Scientist: A phenylalanine on the target sits beside a patch of methionines and leucines. That target is an ArsR/SmtB family transcription factor from Eremococcus coleocola: MNNLAKLLQEATPLLDVLRDEQRQAILLMILENKELNVNSITEKSELSRPPIFHHFKLMTQAEVLRFRKQGVHRFYRMNFDCIMPVMKERYESLAQLQALQETPHPE

The starting design is a 66-residue helical minibinder: SEVKEMLKQLIEKYKGNPYLKRLAERLLKIVEKYEEEEDDDDEEDEDIMFVAKFLAMLLYYLANNQ

The two are predicted to dock like this:
């Protein structure tokens, strides 16, 4: 029987990636733009901290992101094939927990 | 949509935490963008929308359950 604490404490690569504020910001930027060149991220200034390339490396190693090379540039996007099965399972669990909070108390 | 309403509630609840408030605001913008632009022909838009909905649900549940 899954519950919220167990769901959040399970060590999945996706959830581990999302614990860091800078990786969360990177994820949101990719969701907003579909694909990001690392150089354009440094130009946008919100992610001007030195270890930005390390975060992309960690997210790629966790299979949350994937990239393609074009010359010296790397273009990152979501790795949906790897994350969607996990996210769909977790989403269904969260939705079930929310439905249980609305339990059929009324007759 | 229910996800948008959840995010609006999170934005109000997180007034004392500028980072989480901004995160919820960005998620709301993403959900609004892809709900209006979503076409059946673009599979990636549907996947992006699902990831945004998952993150919104996760934040909403955490805010309401400590």
């Amino acid at each position: 029987m899954n519950n919220l604490a167990k769901l959040l404490q399970e060590a999945t690569p996706l959830l581990d990636v999302l614990r860091d504020e800078q990786r969360q910001a990177i994820l949101l930027m990719i969701l907003e733009n579909k694909e990001l060149n690392v150089n354009s991220i440094t130009e946008k200034s919100e992610l001007s901290r030195p270890p930005i390339f390390h975060h992309f490396k960690l997210m790629t190693q966790a299979e949350v992101l994937r990239f393609r090379k074009q010359g010296v540039h790397r273009f990152y996007r979501m790795n949906f094939d790897c994350i969607m099965p996990v996210m769909k399972e977790r989403y269904e669990s969260l939705a079930q927990l929310q439905a249980l909070q609305e339990t059929p108390h009324p007759e | 949509s229910e996800v948008k309403e959840m995010l609006k509630q999170l934005i109000e609840k997180y007034k004392g935490n500028p980072y989480l408030k901004r995160l919820a605001e960005r998620l709301l913008k993403i959900v609004e963008k892809y709900e209006e632009e979503e076409d059946d022909d673009d599979e990636e838009d549907e996947d992006i929308m699902f990831v945004a909905k998952f993150l919104a649900m996760l934040l909403y549940y955490l805010a309401n359950n400590q």

Colleague: That residue is target F80. Every structure and binding effect we discuss is computed, not measured. Each design mutates the template, meaning the best binder so far.

Scientist: Take I30D, K33R and E44Y. Binder I30 rests on target L31 and E32, K33 hydrogen-bonds to E32's backbone, and E44 pairs with R77 and touches F80. Is this design predicted to bind more tightly?

Colleague: No, far less tightly, with no reliable placement on the target. Putting a charge against a leucine may contribute.

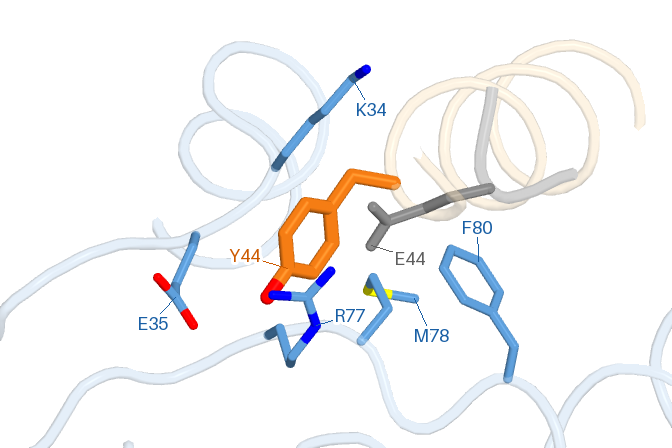
E44Y is overlaid on the earlier pose near target K34, R77 and F80, with the old side chain gray, the new orange and the target blue. Dashes in these pictures mark polar contacts in a single prediction; some don't hold up in repeat predictions, and the text doesn't count them.

Scientist: Consider R26V, V51L and L62W. R26 touches target L28 and pairs with E32, V51 nestles among L31, M78, F80 and M87, and L62 grazes L8. Stronger or weaker predicted binding?

Colleague: Much weaker. The pose is uncertain, so contacts cannot identify a culprit.

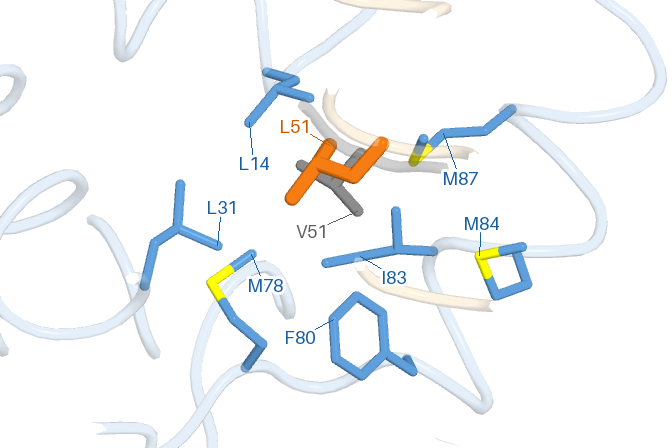
V51L is shown with target L31, M78, F80 and M87.

Scientist: Do Y19K, L55S and L58F sacrifice predicted strength? Y19 hydrogen-bonds to target Q24 and E21's backbone, L55 skims L18, L27 and L31, and L58 meets L94.

Colleague: Yes. K19 pairs with E21 and F58 keeps L94, but S55 has no lasting contact. The salt bridge may not repay the lost packing and hydrogen bonds.

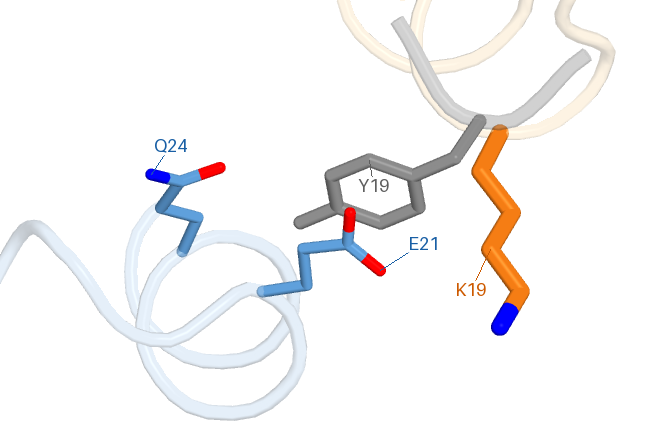
Y19K is shown with target E21 and Q24.

Scientist: L55F and L62F enlarge two leucines that only brush the target. Tighter in the model?

Colleague: No, about as tight, so the template stands. F55 reaches target Q24, L27 and L28, and F62 reaches R19, yet the added contact brings no clear gain.

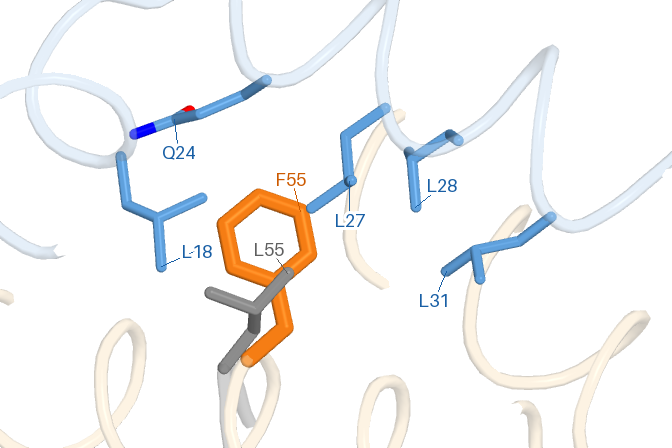
L55F is shown with target Q24, L27 and L28.

Scientist: Y19R, E44L and L58Q replace the partners of target E21, R77 and L94, respectively. Is the prediction stronger or weaker?

Colleague: About equal, and the template stays. Binder R19 pairs with E21, L44 lies against target K34 and F80, and Q58 keeps L94. These gains may offset losing the R77 salt bridge.

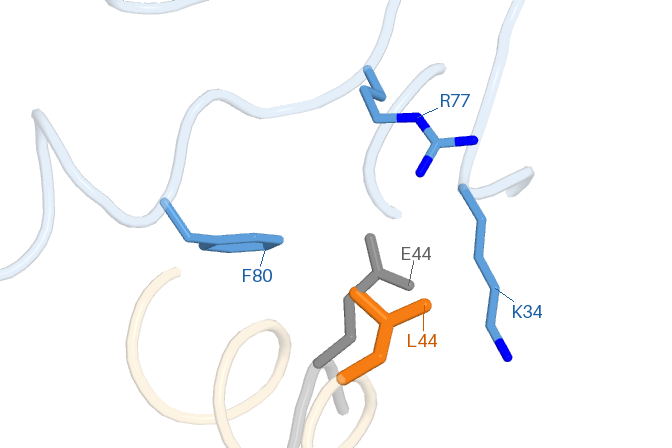
E44L is shown with target K34, R77 and F80.

Scientist: R26I, E44P and L58I alter the salt bridges to target E32 and R77 and the packing on L94. Is there a predicted cost?

Colleague: A large one, and no dependable pose emerges. Both bridging charges go, and proline may disturb the binder's third helix.

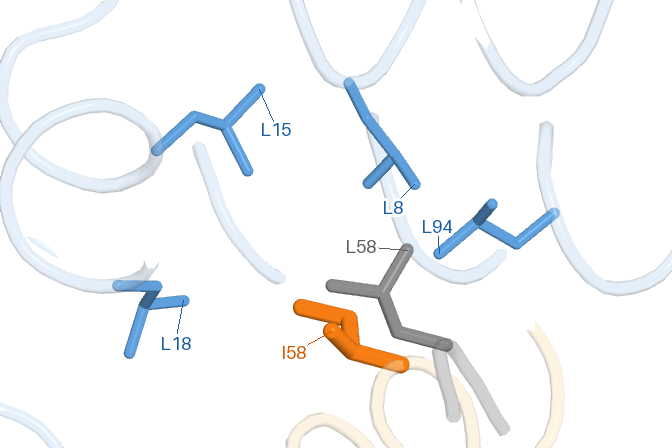
L58I is shown with target L15, L18 and L94.

Scientist: Try L27F, E44P and Y61L. Binder L27 touches target L28, E44 pairs with R77, and Y61 covers L4, L94 and L97. Is tighter binding expected?

Colleague: No, far looser, with no trustworthy pose. Proline is again a suspect, though nothing isolates it.

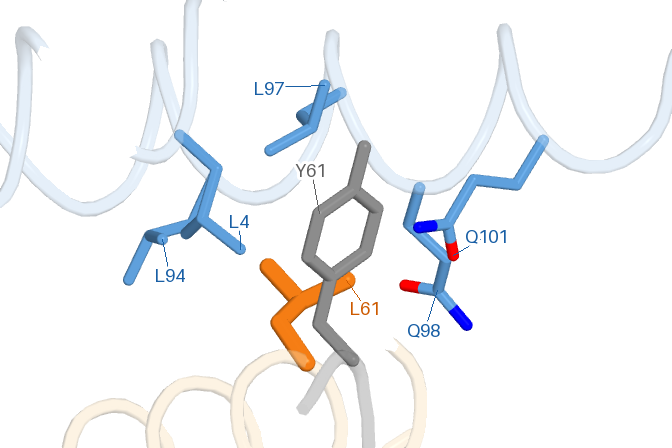
Y61L is shown with target L4, L94 and L97.

Scientist: R26A and D47S shorten R26, which contacts target L28 and E32, and D47, which lies on F80 and M84. Stronger or weaker, as modelled?

Colleague: Neither, so the template holds. A26 just brushes L28, while S47 keeps both neighbors. The E32 salt bridge appears dispensable here, so its loss alone hardly explains the earlier collapses.

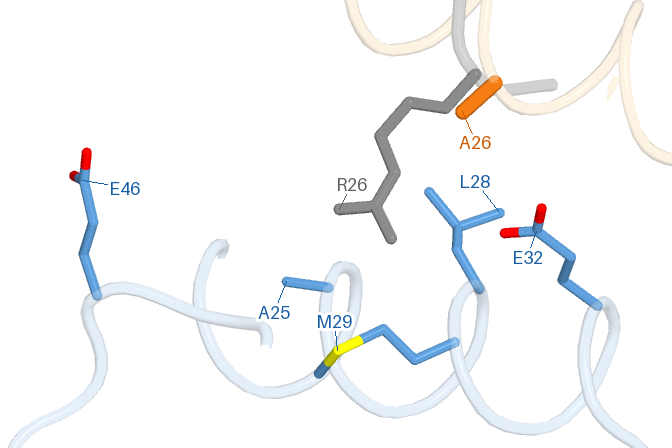
R26A is shown with target L28 and E32.

Scientist: Do Y19N, K33H and K53M give up predicted strength? Y19 lies on target E21 and Q24, K33 bonds to E32's backbone, and K53 grazes Y91.

Colleague: They do. N19 bonds to E21 and M53 settles on Y91, but H33 disengages. Contacts with target Q24, L94 and Q98 also thin out, which may explain it.

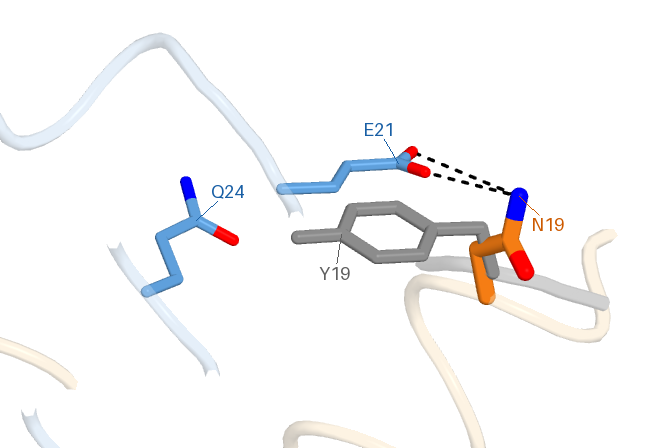
Y19N is shown with target E21 and Q24.

Scientist: L27F, D47Y and V51Y put rings where the binder meets target L28, the F80 and M84 pair, and the pocket around M78. Is the computed grip tighter?

Colleague: No, far looser, and the pose is unresolved. Burying Y51's hydroxyl could be costly, but L27F is also shared with an earlier collapse.

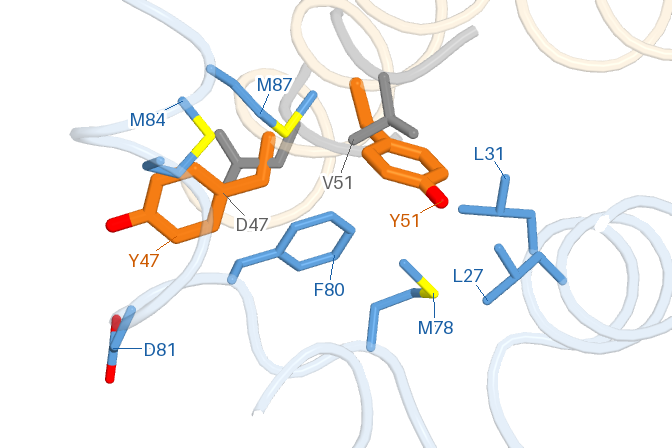
V51Y and D47Y are shown with target L31, M78, F80 and M84.

Scientist: Consider D45P, I48L and Y60R. D45 pairs with target K34, I48 touches L31, K34 and F80, and Y60 meets Q98. Stronger or weaker in the prediction?

Colleague: Weaker. R60 adds a salt bridge to target E102, but P45 loses its partner and L48 keeps only F80. Releasing L31 and K34 probably outweighs the gain.

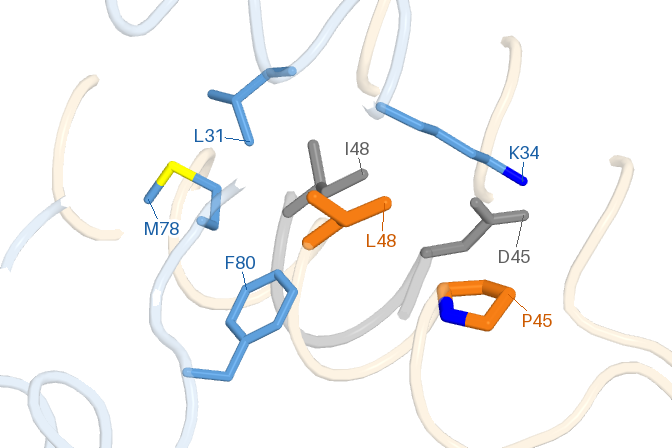
I48L and D45P are shown with target L31, K34 and F80.

Scientist: Do F50L and F54Y sacrifice modelled strength? F50 covers target M84, M87, K88 and Y91, while F54 covers M87, R90, Y91 and L94.

Colleague: Yes. L50 retains only M84, and Y54 only M87 and Y91. This largely nonpolar helix face seems to suit broad rings without hydroxyls.

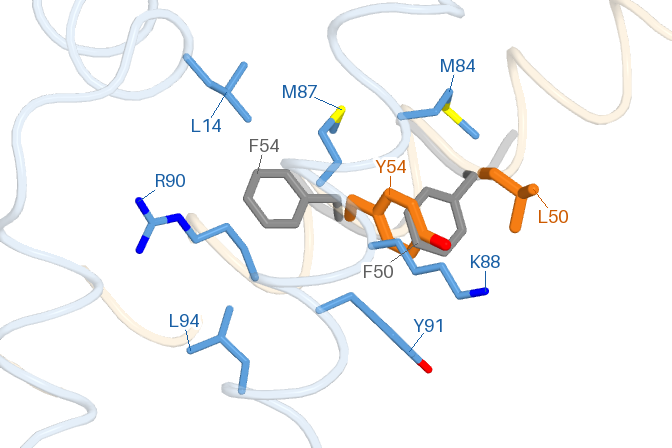
F54Y and F50L are shown with target M84, M87, Y91 and L94.

Scientist: Take R26M, L55R and Y61W. R26 pairs with target E32, L55 skims the leucines around L18, and Y61 lies against L4, L94 and L97. Tighter by prediction?

Colleague: No, far less tight, without a credible pose. Arginine's charge plausibly suits those leucines poorly.

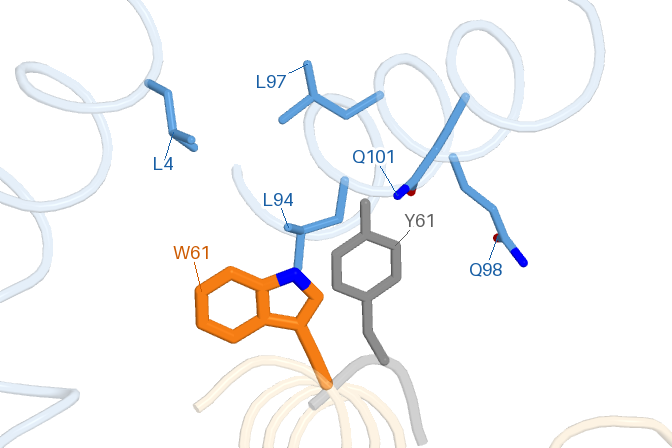
Y61W is shown with target L4, L94 and L97.

Scientist: What about Y34K, V51S and L55F? Binder Y34 bonds to target L31's backbone and touches K34, V51 occupies the M78 pocket, and L55 sits at its edge. Stronger or weaker expected binding?

Colleague: Weaker. The new lysine finds no stable partner, and S51 keeps only M87. F55 reaches target L18, L31, M78 and M87, but apparently cannot compensate.

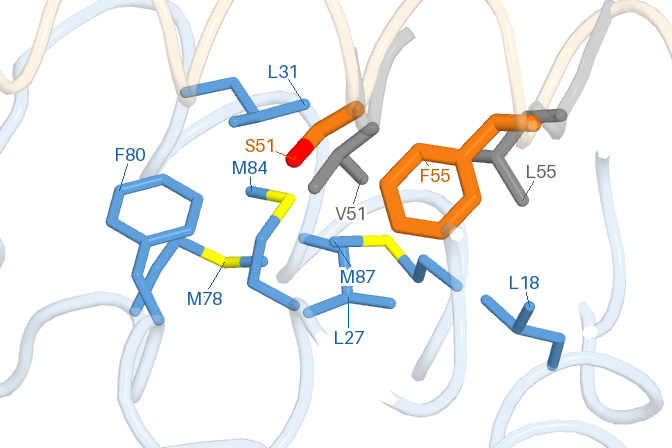
V51S and L55F are shown with target L18, L31, M78 and M87.

Scientist: Do L23F and E44K cost predicted affinity? L23 touches target L28, and E44 pairs with R77.

Colleague: Yes. F23 extends to target L18 and Q24, but binder L27 loses L28. K44 also puts a positive charge beside R77, likely turning attraction into repulsion.

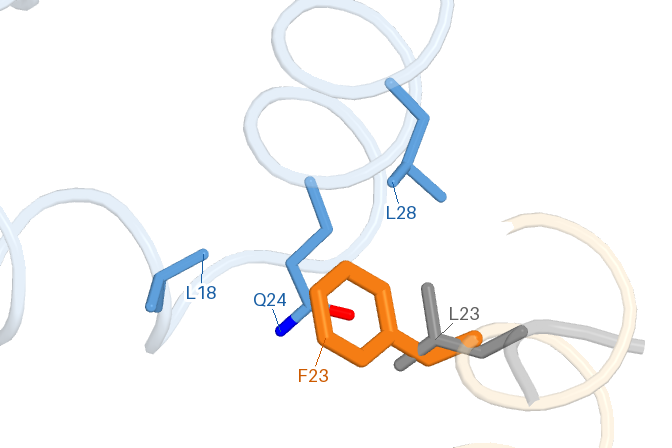
L23F is shown with target L18, Q24 and L28.

Scientist: Consider L20K and D47Y. L20 has no consistent target contact, and D47 lies on F80 and M84. Does the model bind more tightly?

Colleague: Yes, and this becomes the template. K20 forms a salt bridge with target E21, and Y47 lies on F80 and M84, which probably prefer a ring to a charge. Some hydrogen bonds disappear, and neither mutation can claim sole credit.

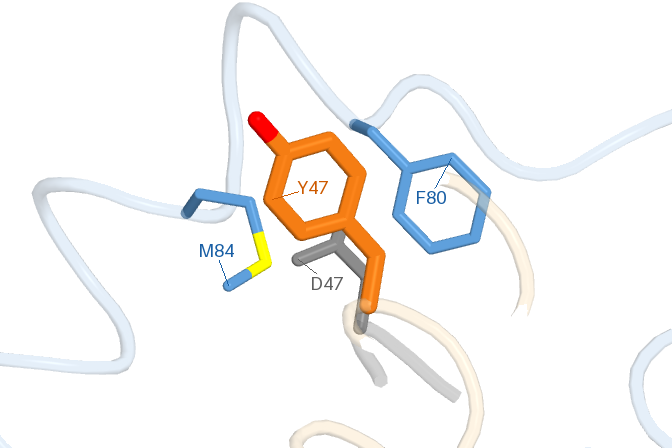
D47Y is shown with target F80 and M84.

Scientist: On that template, take L23I, V51F and L58F. L23 touches target A25 and L28, V51 sits among L31, M78, F80 and M87, and L58 now meets L18. Stronger or weaker predicted binding?

Colleague: Stronger, so all three carry forward. I23 adds target Q24, F51 spans L18, L31, M78, I83 and M87, and F58 covers L15, L18, R19 and L94. The rings seem to fill the nonpolar groove better. L58F also appeared in a weaker design, so context probably matters.

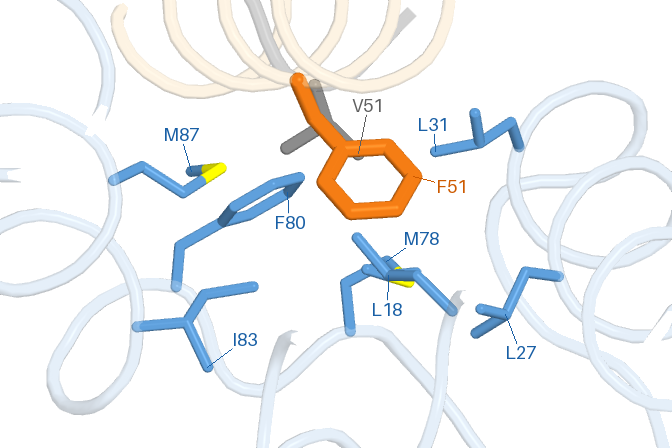
V51F is shown with target L18, L31, M78, I83 and M87.

Scientist: Do M6I, Y19F and L59I sacrifice computed strength? M6 touches target Q98, Y19 bonds to E21's backbone, and L59 grazes Q24.

Colleague: No, it improves, giving a new template. I6 keeps Q98, F19 lies across E21, Q22 and A25, and I59 settles on Q24. Wider packing may more than replace the hydrogen bond.

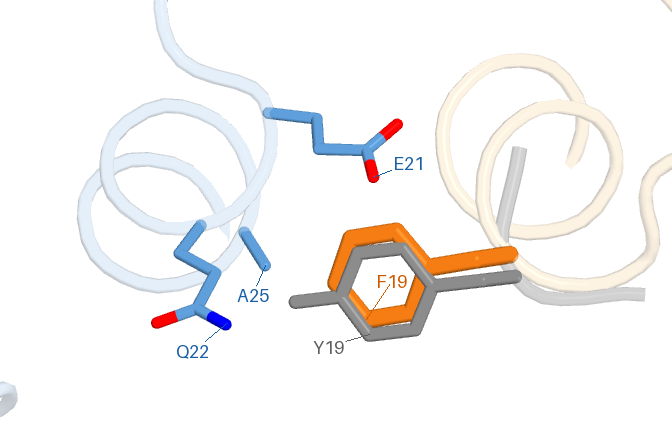
Y19F is shown with target E21, Q22 and A25.

Scientist: Consider F19R, Y34R and I48Y. F19 covers target E21, Q22 and A25, Y34 brushes L31 and K34, and I48 touches L31, K34 and F80. Is tighter binding predicted?

Colleague: No, about the same, so the template stays. Binder R19 only grazes E21, and R34 bonds to L31's backbone but nears the like-charged target K34. Y48 adds M78, perhaps balancing those drawbacks.

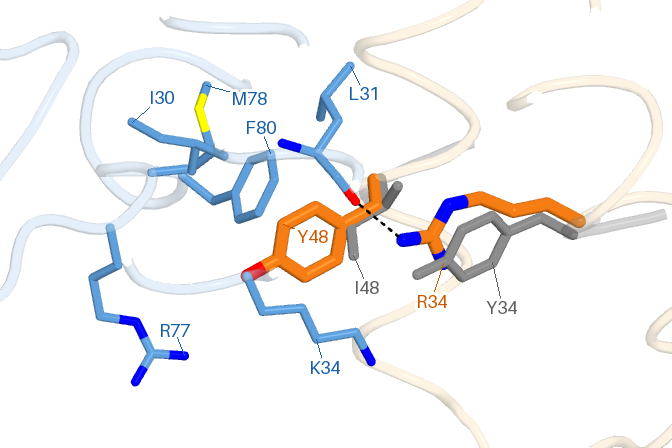
I48Y and Y34R are shown with target L31, K34, M78 and F80.

Scientist: Which design comes out best?

Colleague: The one carrying M6I, Y19F, L20K, L23I, D47Y, V51F, L58F and L59I. It is predicted to bind far better than the start, with a confidently modelled interface: SEVKEILKQLIEKYKGNPFKKRIAERLLKIVEKYEEEEDDDDEEDEYIMFFAKFLAMFIYYLANNQ

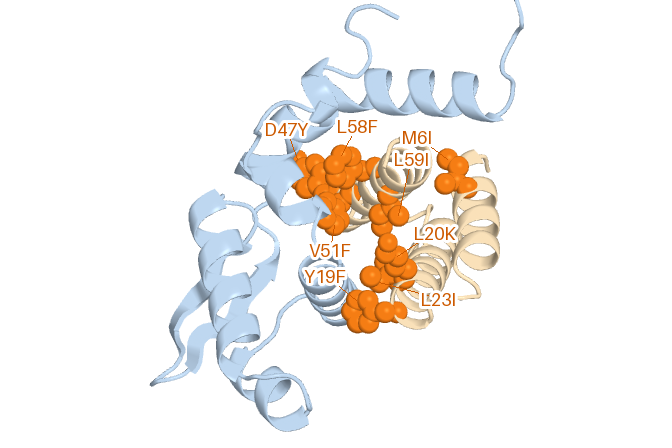
The final complex shows the target in pale blue, the binder in pale orange and the mutated side chains as orange spheres.

Scientist: So what does this target want?

Colleague: The predictions favor an aromatic face on the binder's third helix: F51 between target L18, L31, M78 and M87, F50 and F54 along M87 and Y91, and F58 by L15, L18 and L94. Y47 and I48 cover target F80, while Y61 covers L94 and L97.

On the second helix, they favor F19 and K20 near target E21, and aliphatic side chains at 23, 27 and 30 against target L28 and L31. Acids at binder 44 and 45 complement target R77 and K34, though leucine at 44 seems tolerable.

With the caveat that mutations always come in groups, the predictions disfavor prolines at 44 or 45, a positive charge facing target R77, polar groups at 51 or 55, and shrinking the rings at 50 or 61.